The target was the DNA-directed RNA polymerase subunit sigma from Clostridiaceae.

Target sequence: MEEMELIERCKNKDLLAFEKLFSIYENKIYNLSYYTLKNKEDARDVTQDVCLKIYKSIEKFQGNSKISTWIYRITYNTCIDYLKKKKAEISFEEASKFEIDNEYRVESIVEKNEIKNIIKKCILRLSNDHRTIIILRDINGLSYQEISEILGLEIGTVKSRINRAREALKNELTKTGIRRGC

Starting binder, the first parent sequence: MDKELLEEIKSVNLAIENGSDEYYPEFMDLYFKVAEYLEKEGLEDEPDDPEYQVVNKLLSYIFSV

Predicted complex (target, then binder):
Amino acid sequence: MEEMELIERCKNKDLLAFEKLFSIYENKIYNLSYYTLKNKEDARDVTQDVCLKIYKSIEKFQGNSKISTWIYRITYNTCIDYLKKKKAEISFEEASKFEIDNEYRVESIVEKNEIKNIIKKCILRLSNDHRTIIILRDINGLSYQEISEILGLEIGTVKSRINRAREALKNELTKTGIRRGC
Amino acid sequence: MDKELLEEIKSVNLAIENGSDEYYPEFMDLYFKVAEYLEKEGLEDEPDDPEYQVVNKLLSYIFSV
Repeated sequence: MEEMELIERCKNKDLLAFEKLFSIYENKIYNLSYYTLKNKEDARDVTQDVCLKIYKSIEKFQGNSKISTWIYRITYNTCIDYLKKKKAEISFEEASKFEIDNEYRVESIVEKNEIKNIIKKCILRLSNDHRTIIILRDINGLSYQEISEILGLEIGTVKSRINRAREALKNELTKTGIRRGC
Repeated sequence: MDKELLEEIKSVNLAIENGSDEYYPEFMDLYFKVAEYLEKEGLEDEPDDPEYQVVNKLLSYIFSV
């Protein structure tokens, strides 16, 4: 019910409908942003920016695709624009970036999350193309068709890249011993 | 889908829903079984398939930050 009714209420600027829509997608937007930008604060900023863009432009959504595809396209494009802007600013800081952001390994003080942190780091080590497609497919559950539309890739390329991305992730995880480390 | 694999995934999803934060090393072996299954079965065009949704719930949990 629904999704079409929810979208129509959003088009009429019903704030409760927007809250419902964002409750469905906010974590998925954040995860895509986090793995694309590799930064928690940037991902939070982009997530807010994406939510605002959806609010302002939902009237333009015409139903030619699923709402999820439209949302993830906005998210991915916003991340790419953010990286382009950040790249112009960051080349100056690149040499000093490791000292603060490496504190995540110390987060093992939260022992329940140790394996989750290892998996996260393995994903972050993937090439950008492999990481993006794993996020869209394996985290966000998008079809090959949806991924094709978002990334501008042929379906065959989507399939082969997913397969290679999963193999790359397997190789990274094997290096950590997590798979048989018990 | 292999019924044994699907029941394994459902069991893990239930444990997660009941508040287990345990990420066993076995989750990644499970992920690779699932990934191989998804490649073979062509579920890529059926995101609303109940079996795919069970699988995606697990994968989303494993990889979410």

Every structure, contact and binding effect described here was computed by a model, and none was measured in an experiment.

## Trial 1: D29E, F32I and N56R

Two swaps fell in the binder's second helix. D29 formed a salt bridge with the target's R179, and F32 packed against L169, K170 and L173. The third, N56 in helix 3, made only light contact around R137 to G141. From what the model says, the three swaps together likely had almost no effect on binding, so the parent sequence stayed. E29 lost the salt bridge, and I32 kept only K170. R56 packed on G141, and the binder's L38 gained R166. These small gains may have offset the losses.

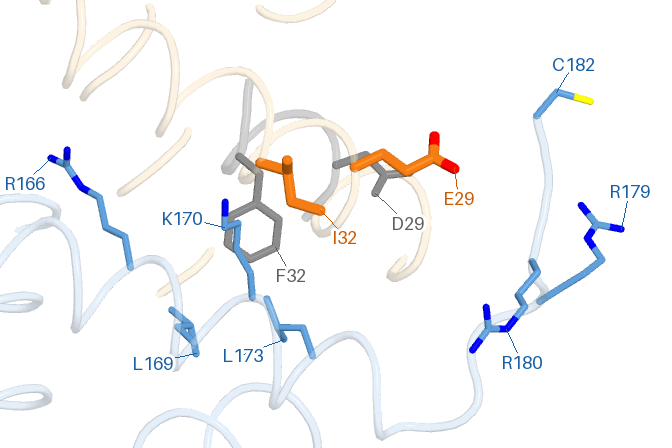
Close-up of F32I and D29E, with the old side chains gray, the new ones orange and target residues including L169, K170, L173 and R179 blue. Each close-up shows one of several predicted models, with close polar atoms joined by dashes; some don't hold up in repeat predictions, and the text doesn't count them.

## Trial 2: D21M, E39Q and D48E

D21, in a loop, lay near the target's K112 with little real contact. E39, in helix 2, packed on N163, and D48, in a loop, touched nothing on the target. The triple swap was expected to leave binding about as it was, and the parent sequence was kept. Q39 still packed on N163, M21 had no lasting contact, and the backbone hydrogen bond from the binder's S64 to K116 disappeared. The small change probably reflects how little these side chains contributed.

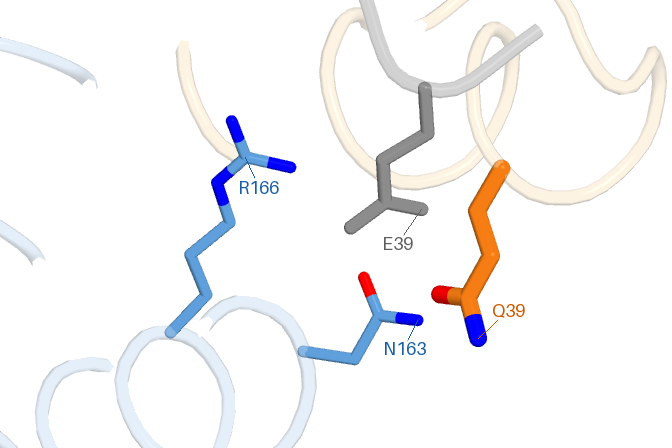
Close-up of E39Q beside target residues N163 and R166.

## Trial 3: E26L, F32W and F63W

E26, in helix 2, had no steady target contact. F32 packed on the target's L169, K170 and L173. F63, near the end of helix 3, packed on I119, I123, D138, I139 and L169, and its backbone hydrogen-bonded to Y35. The triple variant's predicted engagement with the target likely faded severely, and the parent sequence stayed. The model gave no reliable placement, so no new contacts can be described. Tryptophan's extra bulk may have been hard to fit at one or both phenylalanine positions, but the trial cannot separate them.

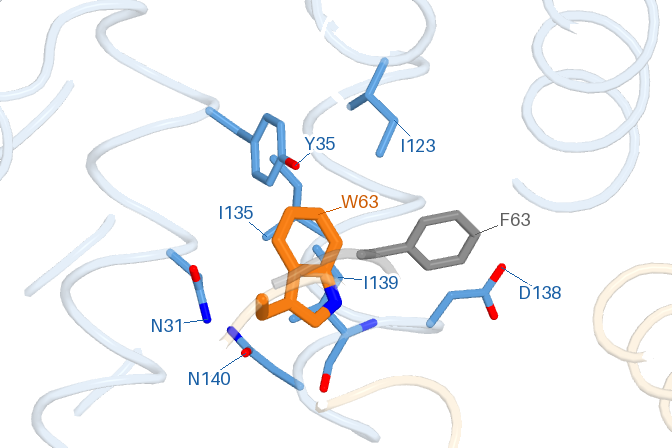
Close-up of F63W, with the variant laid onto the earlier design's pose, near target residues Y35, I123, D138 and I139.

## Trial 4: E44D and V55I

E44, in the loop after helix 2, packed on the target's Y144. V55, in helix 3, had no steady target contact. Comment attached to E44D with V55I: the pair seems to help binding, by the model's estimate, and it became the new parent sequence. D44 kept Y144 and added a side-chain hydrogen bond to it, backbone hydrogen bonds to R137 and Y144, and a salt bridge with K159. I55 packed on D138. The acidic side chain likely suited this basic patch, although I55 may have contributed too.

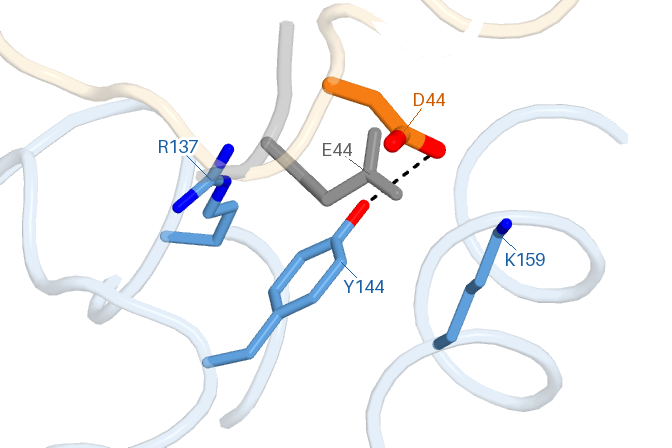
Close-up of E44D, with the old binder laid onto the new pose, near target residues R137, Y144 and K159.

## Trial 5: E26A and Y31V

E26 still faced no target residue. Y31, in helix 2, hydrogen-bonded to the target's D138 and packed on D138 and R166. Status of E26A with Y31V: predicted affinity was far below that of the parent sequence, which was retained. The model again found no dependable placement, leaving the new contacts unknown. Valine cannot make a side-chain hydrogen bond to D138, a plausible part of the loss, but E26A was changed at the same time.

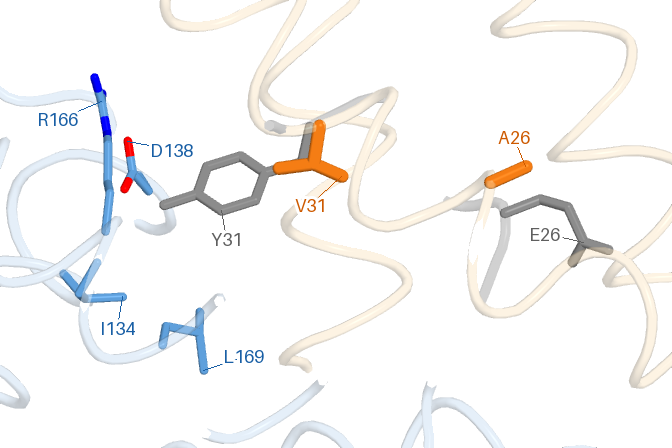
Close-up of Y31V and E26A near target residues I134, D138, R166 and L169.

## Trial 6: L59F and F63H

Both swaps were in helix 3. L59 packed on the target's D138 and I139. F63 packed on Y35, I119, K120, I123 and I139, and its backbone hydrogen-bonded to Y35. The double variant is thought to leave this binder less able to bind the target, and the parent sequence stayed. F59 widened its packing to include I123 and L169. H63 kept only N31, Y35 and I139, without the backbone bond. A more polar ring probably suited this largely hydrophobic pocket less well, though the pair was not tested apart.

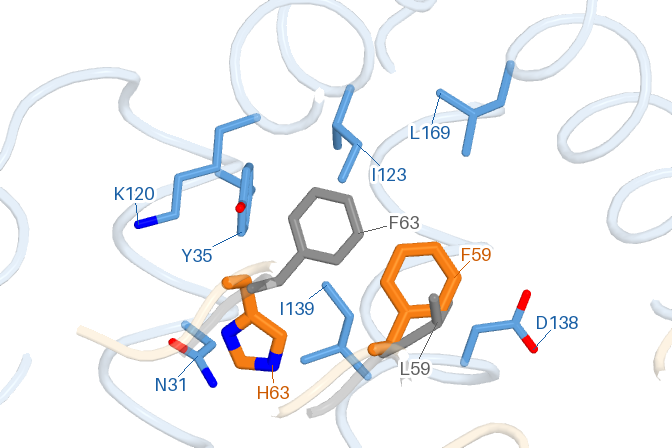
Close-up of F63H and L59F near target residues Y35, I123, D138, I139 and L169.

## Trial 7: A35T, S60N and F63L

A35, in helix 2, packed on the target's R166. S60, in helix 3, hydrogen-bonded through its side chain to the backbone of I139. F63 filled the pocket described in the previous trial. From what the model says, the triple swap likely enhanced binding, and it became the parent sequence. L63 preserved all of F63's listed contacts, including the backbone bond to Y35. T35 still packed on R166, while N60 packed on I139 without the former hydrogen bond. Leucine evidently kept the pocket's hydrophobic character, but the contacts do not explain the gain.

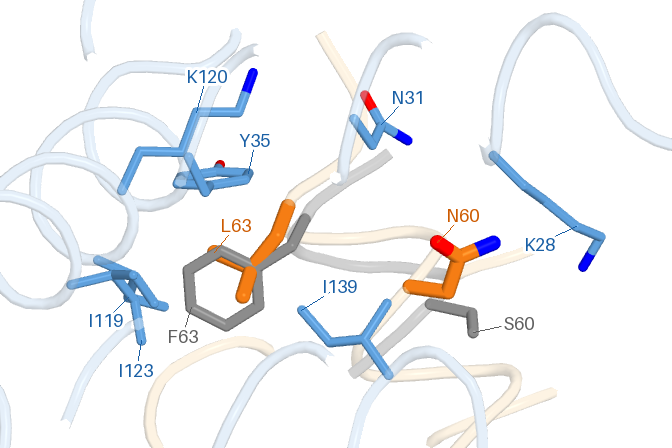
Close-up of F63L and S60N near target residues Y35, I119, K120, I123 and I139.

## Trial 8: F32D, Y52E and I62Q

F32 packed on the target's R166, L169, K170 and L173. In helix 3, Y52 packed on and hydrogen-bonded to R137, and I62 packed on I119. The triple swap was expected to weaken binding greatly, so the parent sequence remained. No trustworthy placement emerged from which to read new contacts. Putting polar or charged groups where F32 and I62 had met hydrophobic residues is a likely cause, with the share of each swap unresolved.

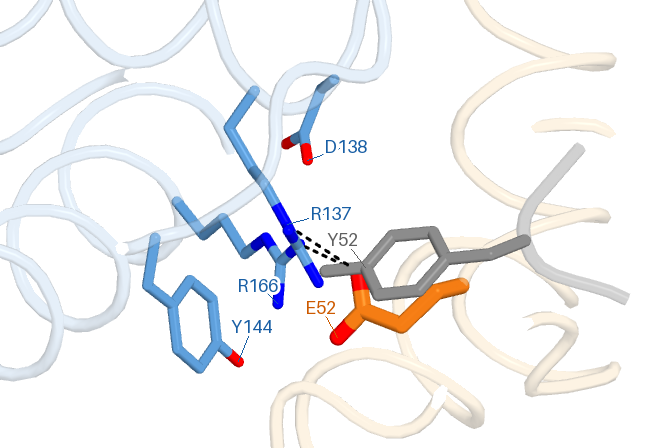
Close-up of Y52E near target residues R137, D138, Y144 and R166.

## Trial 9: D21E, P47L and L59M

D21 lay close to the target's K112 and N113 with slight contact. P47, in a loop, packed on S143, and L59 packed on D138 and I139. The triple variant's predicted engagement with the target likely intensified, and it became the parent sequence. L47 packed on both L142 and S143, E21 made light contact with K112, N113 and I115, and M59 held D138 and I139 more loosely. The binder's Y31 gained a hydrogen bond to R166, while Y52 lost its contacts with R137. Leucine's larger hydrophobic surface may have helped beside L142, but the swaps were not separated.

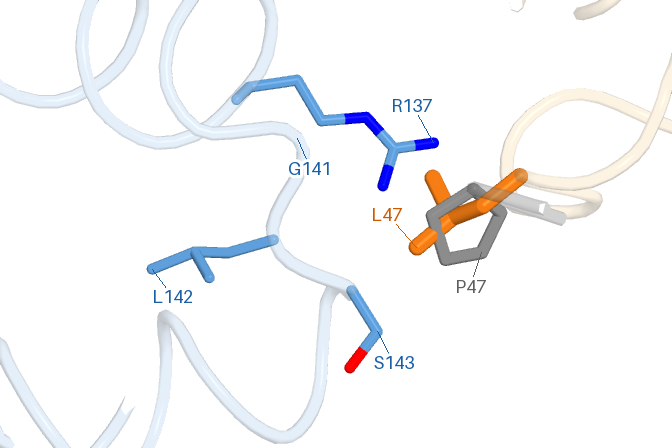
Close-up of P47L near target residues R137, G141, L142 and S143.

## Trial 10: E22Y and N56Y

E22, in a loop, only grazed the target's I115. N56, in helix 3, hydrogen-bonded through its side chain to the backbone of D138 and I139. Comment attached to E22Y with N56Y: the pair seems to hurt binding, according to the prediction, and the parent sequence was kept. Y22 had no steady contact. Y56 hydrogen-bonded to K28 and packed on I139, N140 and G141, but N56's two bonds were gone. Losing them may have outweighed the added aromatic packing.

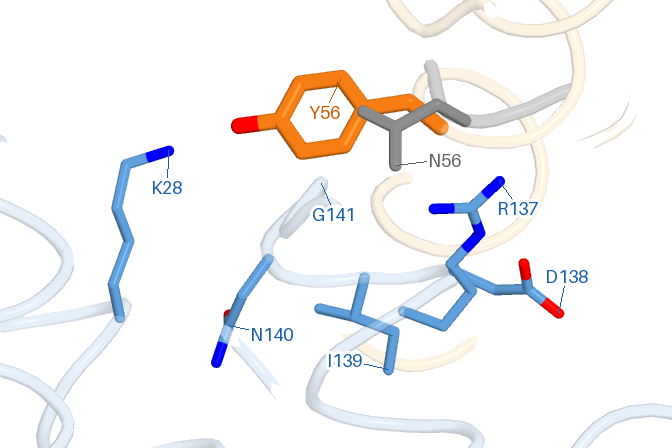
Close-up of N56Y near target residues K28, D138, I139, N140 and G141.

## Trial 11: E39Q and M59F

E39 made light contact with the target's K159 and N163. M59 did the same with D138 and I139. Status of E39Q with M59F: predicted affinity improved over the parent sequence, and the pair was carried forward. Q39 packed on N163 and F59 on D138. Nearby, the binder's Y23 took up packing on I115, K116 and I119, while Y24 gave up I115 and K116. The larger aromatic side chain at 59 may have supported firmer packing, though Q39 changed with it.

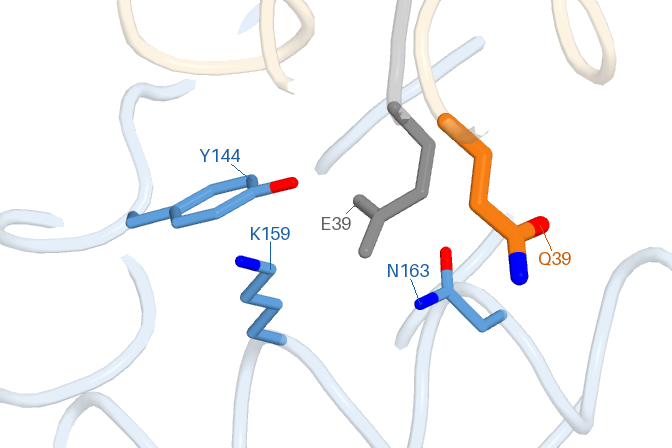
Close-up of E39Q near target residues Y144, K159 and N163.

## Trial 12: Q39E and Y61F

Q39 packed on the target's N163, and Y61, in helix 3, made slight contact with K116. The double variant is thought to leave this binder less able to bind the target, and the parent sequence stayed. E39 hydrogen-bonded to N163, and F61 touched K116 as lightly as before. Y23 lost its packing on I115, K116 and I119, while Y24 regained I115 and K116. The direct contacts at 39 and 61 do not account for the decline; the shift at Y23 may be involved.

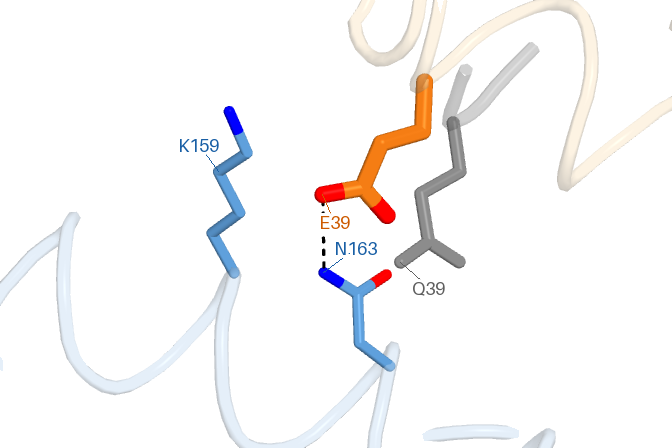
Close-up of Q39E near target residues K159 and N163.

## Trial 13: Y61F, S64V and V65Q

Y61 again made slight contact with the target's K116. S64, in the C-terminal loop, hydrogen-bonded to K116 through its backbone. V65, the last residue, packed on Y30, N31, Y34, Y35 and K120, and its backbone hydrogen-bonded to N31. From what the model says, the triple swap likely diminished binding greatly, and the parent sequence was retained. Both backbone bonds vanished, and Q65 made only light contact with K116 and K120. A polar glutamine was probably a poor replacement for valine among these tyrosines, though S64V may also have contributed.

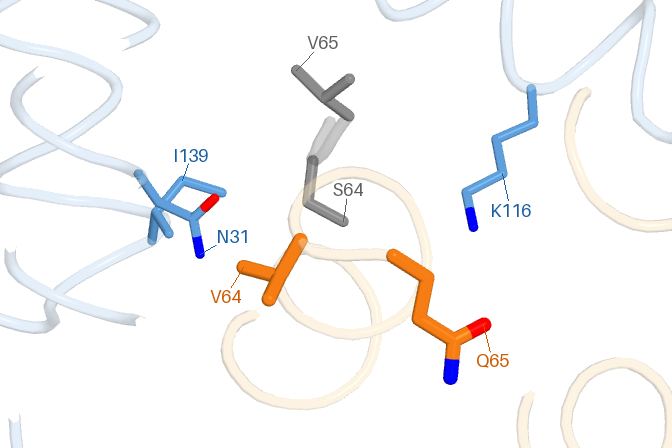
Close-up of V65Q and S64V, with the old binder laid onto the new pose, near target residues N31, K116 and I139.

## Trial 14: Y24A, F27L and F59M

Y24, in a loop, and F27, in helix 2, had no steady target contacts. F59 packed on the target's D138. The triple swap was expected to weaken binding greatly, and the parent sequence stayed. A24 packed on I115, L27 still touched nothing, and M59 kept D138. L47, I55 and I62 each gained a contact, but Y23 lost I115, K116 and I119. That loss may matter, yet the contacts alone do not explain so large a fall.

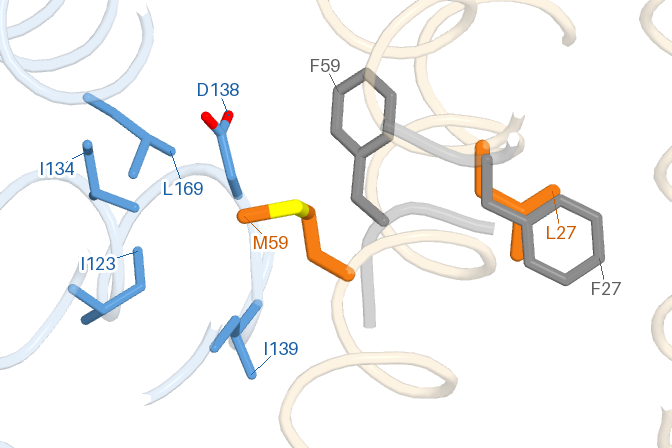
Close-up of F59M and F27L near target residues I123, I134, D138, I139 and L169.

## Trial 15: F59M and V65Q

F59 packed on the target's D138, while V65 held its pocket of Y30, N31, Y34, Y35 and K120. The double variant's predicted engagement with the target likely faded severely, and the parent sequence was kept. M59 packed on D138 and I139. Q65 was left with slight contact to N31, Y34, Y35 and K120, and its backbone bond to N31 was lost. Y23's packing also disappeared. The polar side chain at 65 is a likely contributor, but F59M was present too.

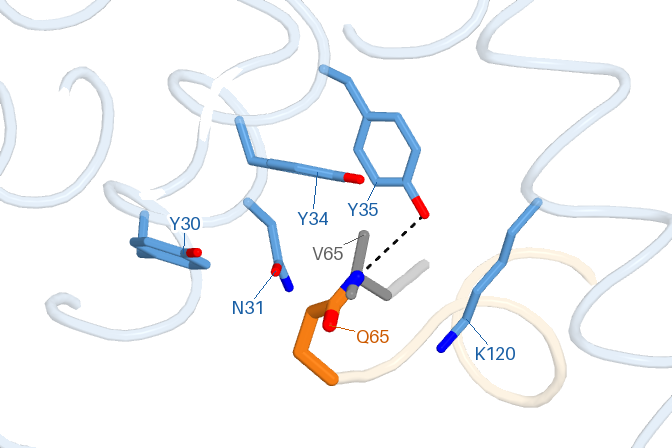
Close-up of V65Q near target residues Y30, N31, Y34, Y35 and K120.

## Trial 16: Q39L, D45I and L63E

Q39 packed on the target's N163, and D45, in a loop, packed on Y144. L63 packed on I123 and I139, with a backbone hydrogen bond to Y35. Comment attached to Q39L, D45I and L63E: together they seem to hurt binding badly, in the model's view, and the parent sequence stayed. No reliable placement was available to show new contacts. A negative charge at 63, beside two isoleucines, is a likely problem, but the other swaps cannot be excluded.

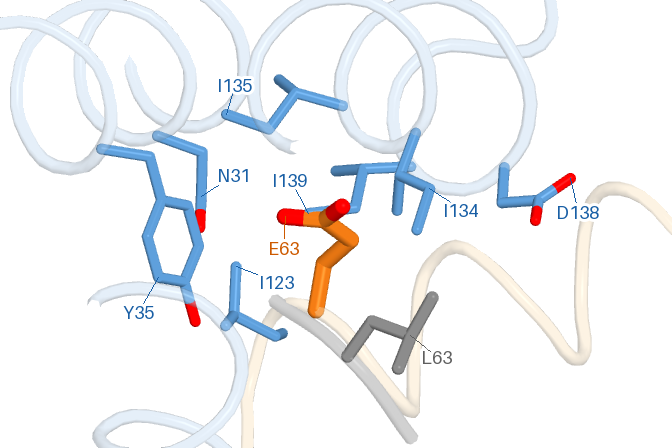
Close-up of L63E, with the variant laid onto the earlier design's pose, near target residues Y35, I123, D138 and I139.

## Trial 17: Y23V, Y31H and D45N

Y23, in a loop, packed on the target's I115, K116 and I119. Y31 packed on and hydrogen-bonded to D138, and D45 packed on Y144. Status of Y23V, Y31H and D45N: predicted affinity was greatly diminished versus the parent sequence, which was retained. V23 exchanged I119 for N113, while H31 and N45 kept their partners' contacts. Elsewhere, the binder's D44 lost salt bridges with R137 and R166. Losing those charge pairs may have contributed, but no single swap can be held responsible.

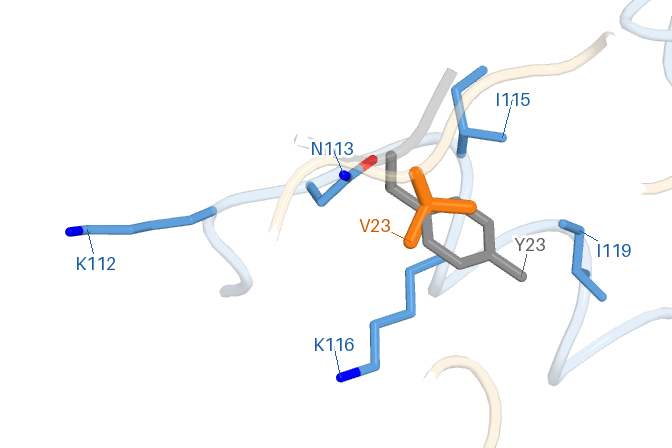
Close-up of Y23V near target residues N113, I115, K116 and I119.

## Final design

The overall best was the parent sequence established in trial 11, with predicted binding far better than the starting design's.

Final binder sequence: MDKELLEEIKSVNLAIENGSEEYYPEFMDLYFKVTEYLQKEGLDDELDDPEYQVINKLFNYILSV

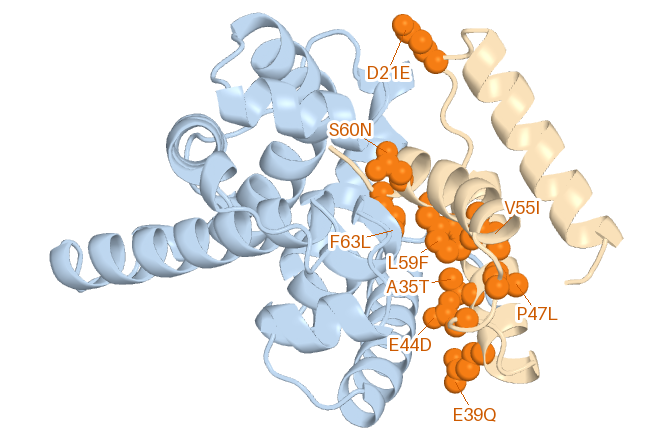
The whole final complex, with the target pale blue, the binder pale orange and the side chains that differ from the start shown as orange spheres.

## What this target wants from a binder

The predictions favor a compact hydrophobic side chain at binder position 63, against the target's I123 and I139. Phenylalanine and leucine both served there, while trials with tryptophan, histidine or glutamate declined. Valine at 65 suits the neighboring tyrosines; both trials with glutamine fell sharply, though always alongside other swaps. F32 packs on L169, K170 and L173. Isoleucine was tolerated there in combination, but the trials with tryptophan or aspartate fared far worse.

Around this core, the predictions favor polar and charged partners. D44 suits the basic R137 and R166 and also contacts Y144. Y31 pairs with D138, and N56 can hydrogen-bond to the target's backbone nearby. D29 pairs with R179, although a combination containing D29E kept binding about level. Y23 adds packing on I115, K116 and I119.

Position 39 favors glutamine only tentatively, since its effect varied with the accompanying swaps. Phenylalanine at 59 is likewise promising but unisolated. The main things to avoid are charge or added polarity in the hydrophobic pockets and excess bulk where the fit is already close.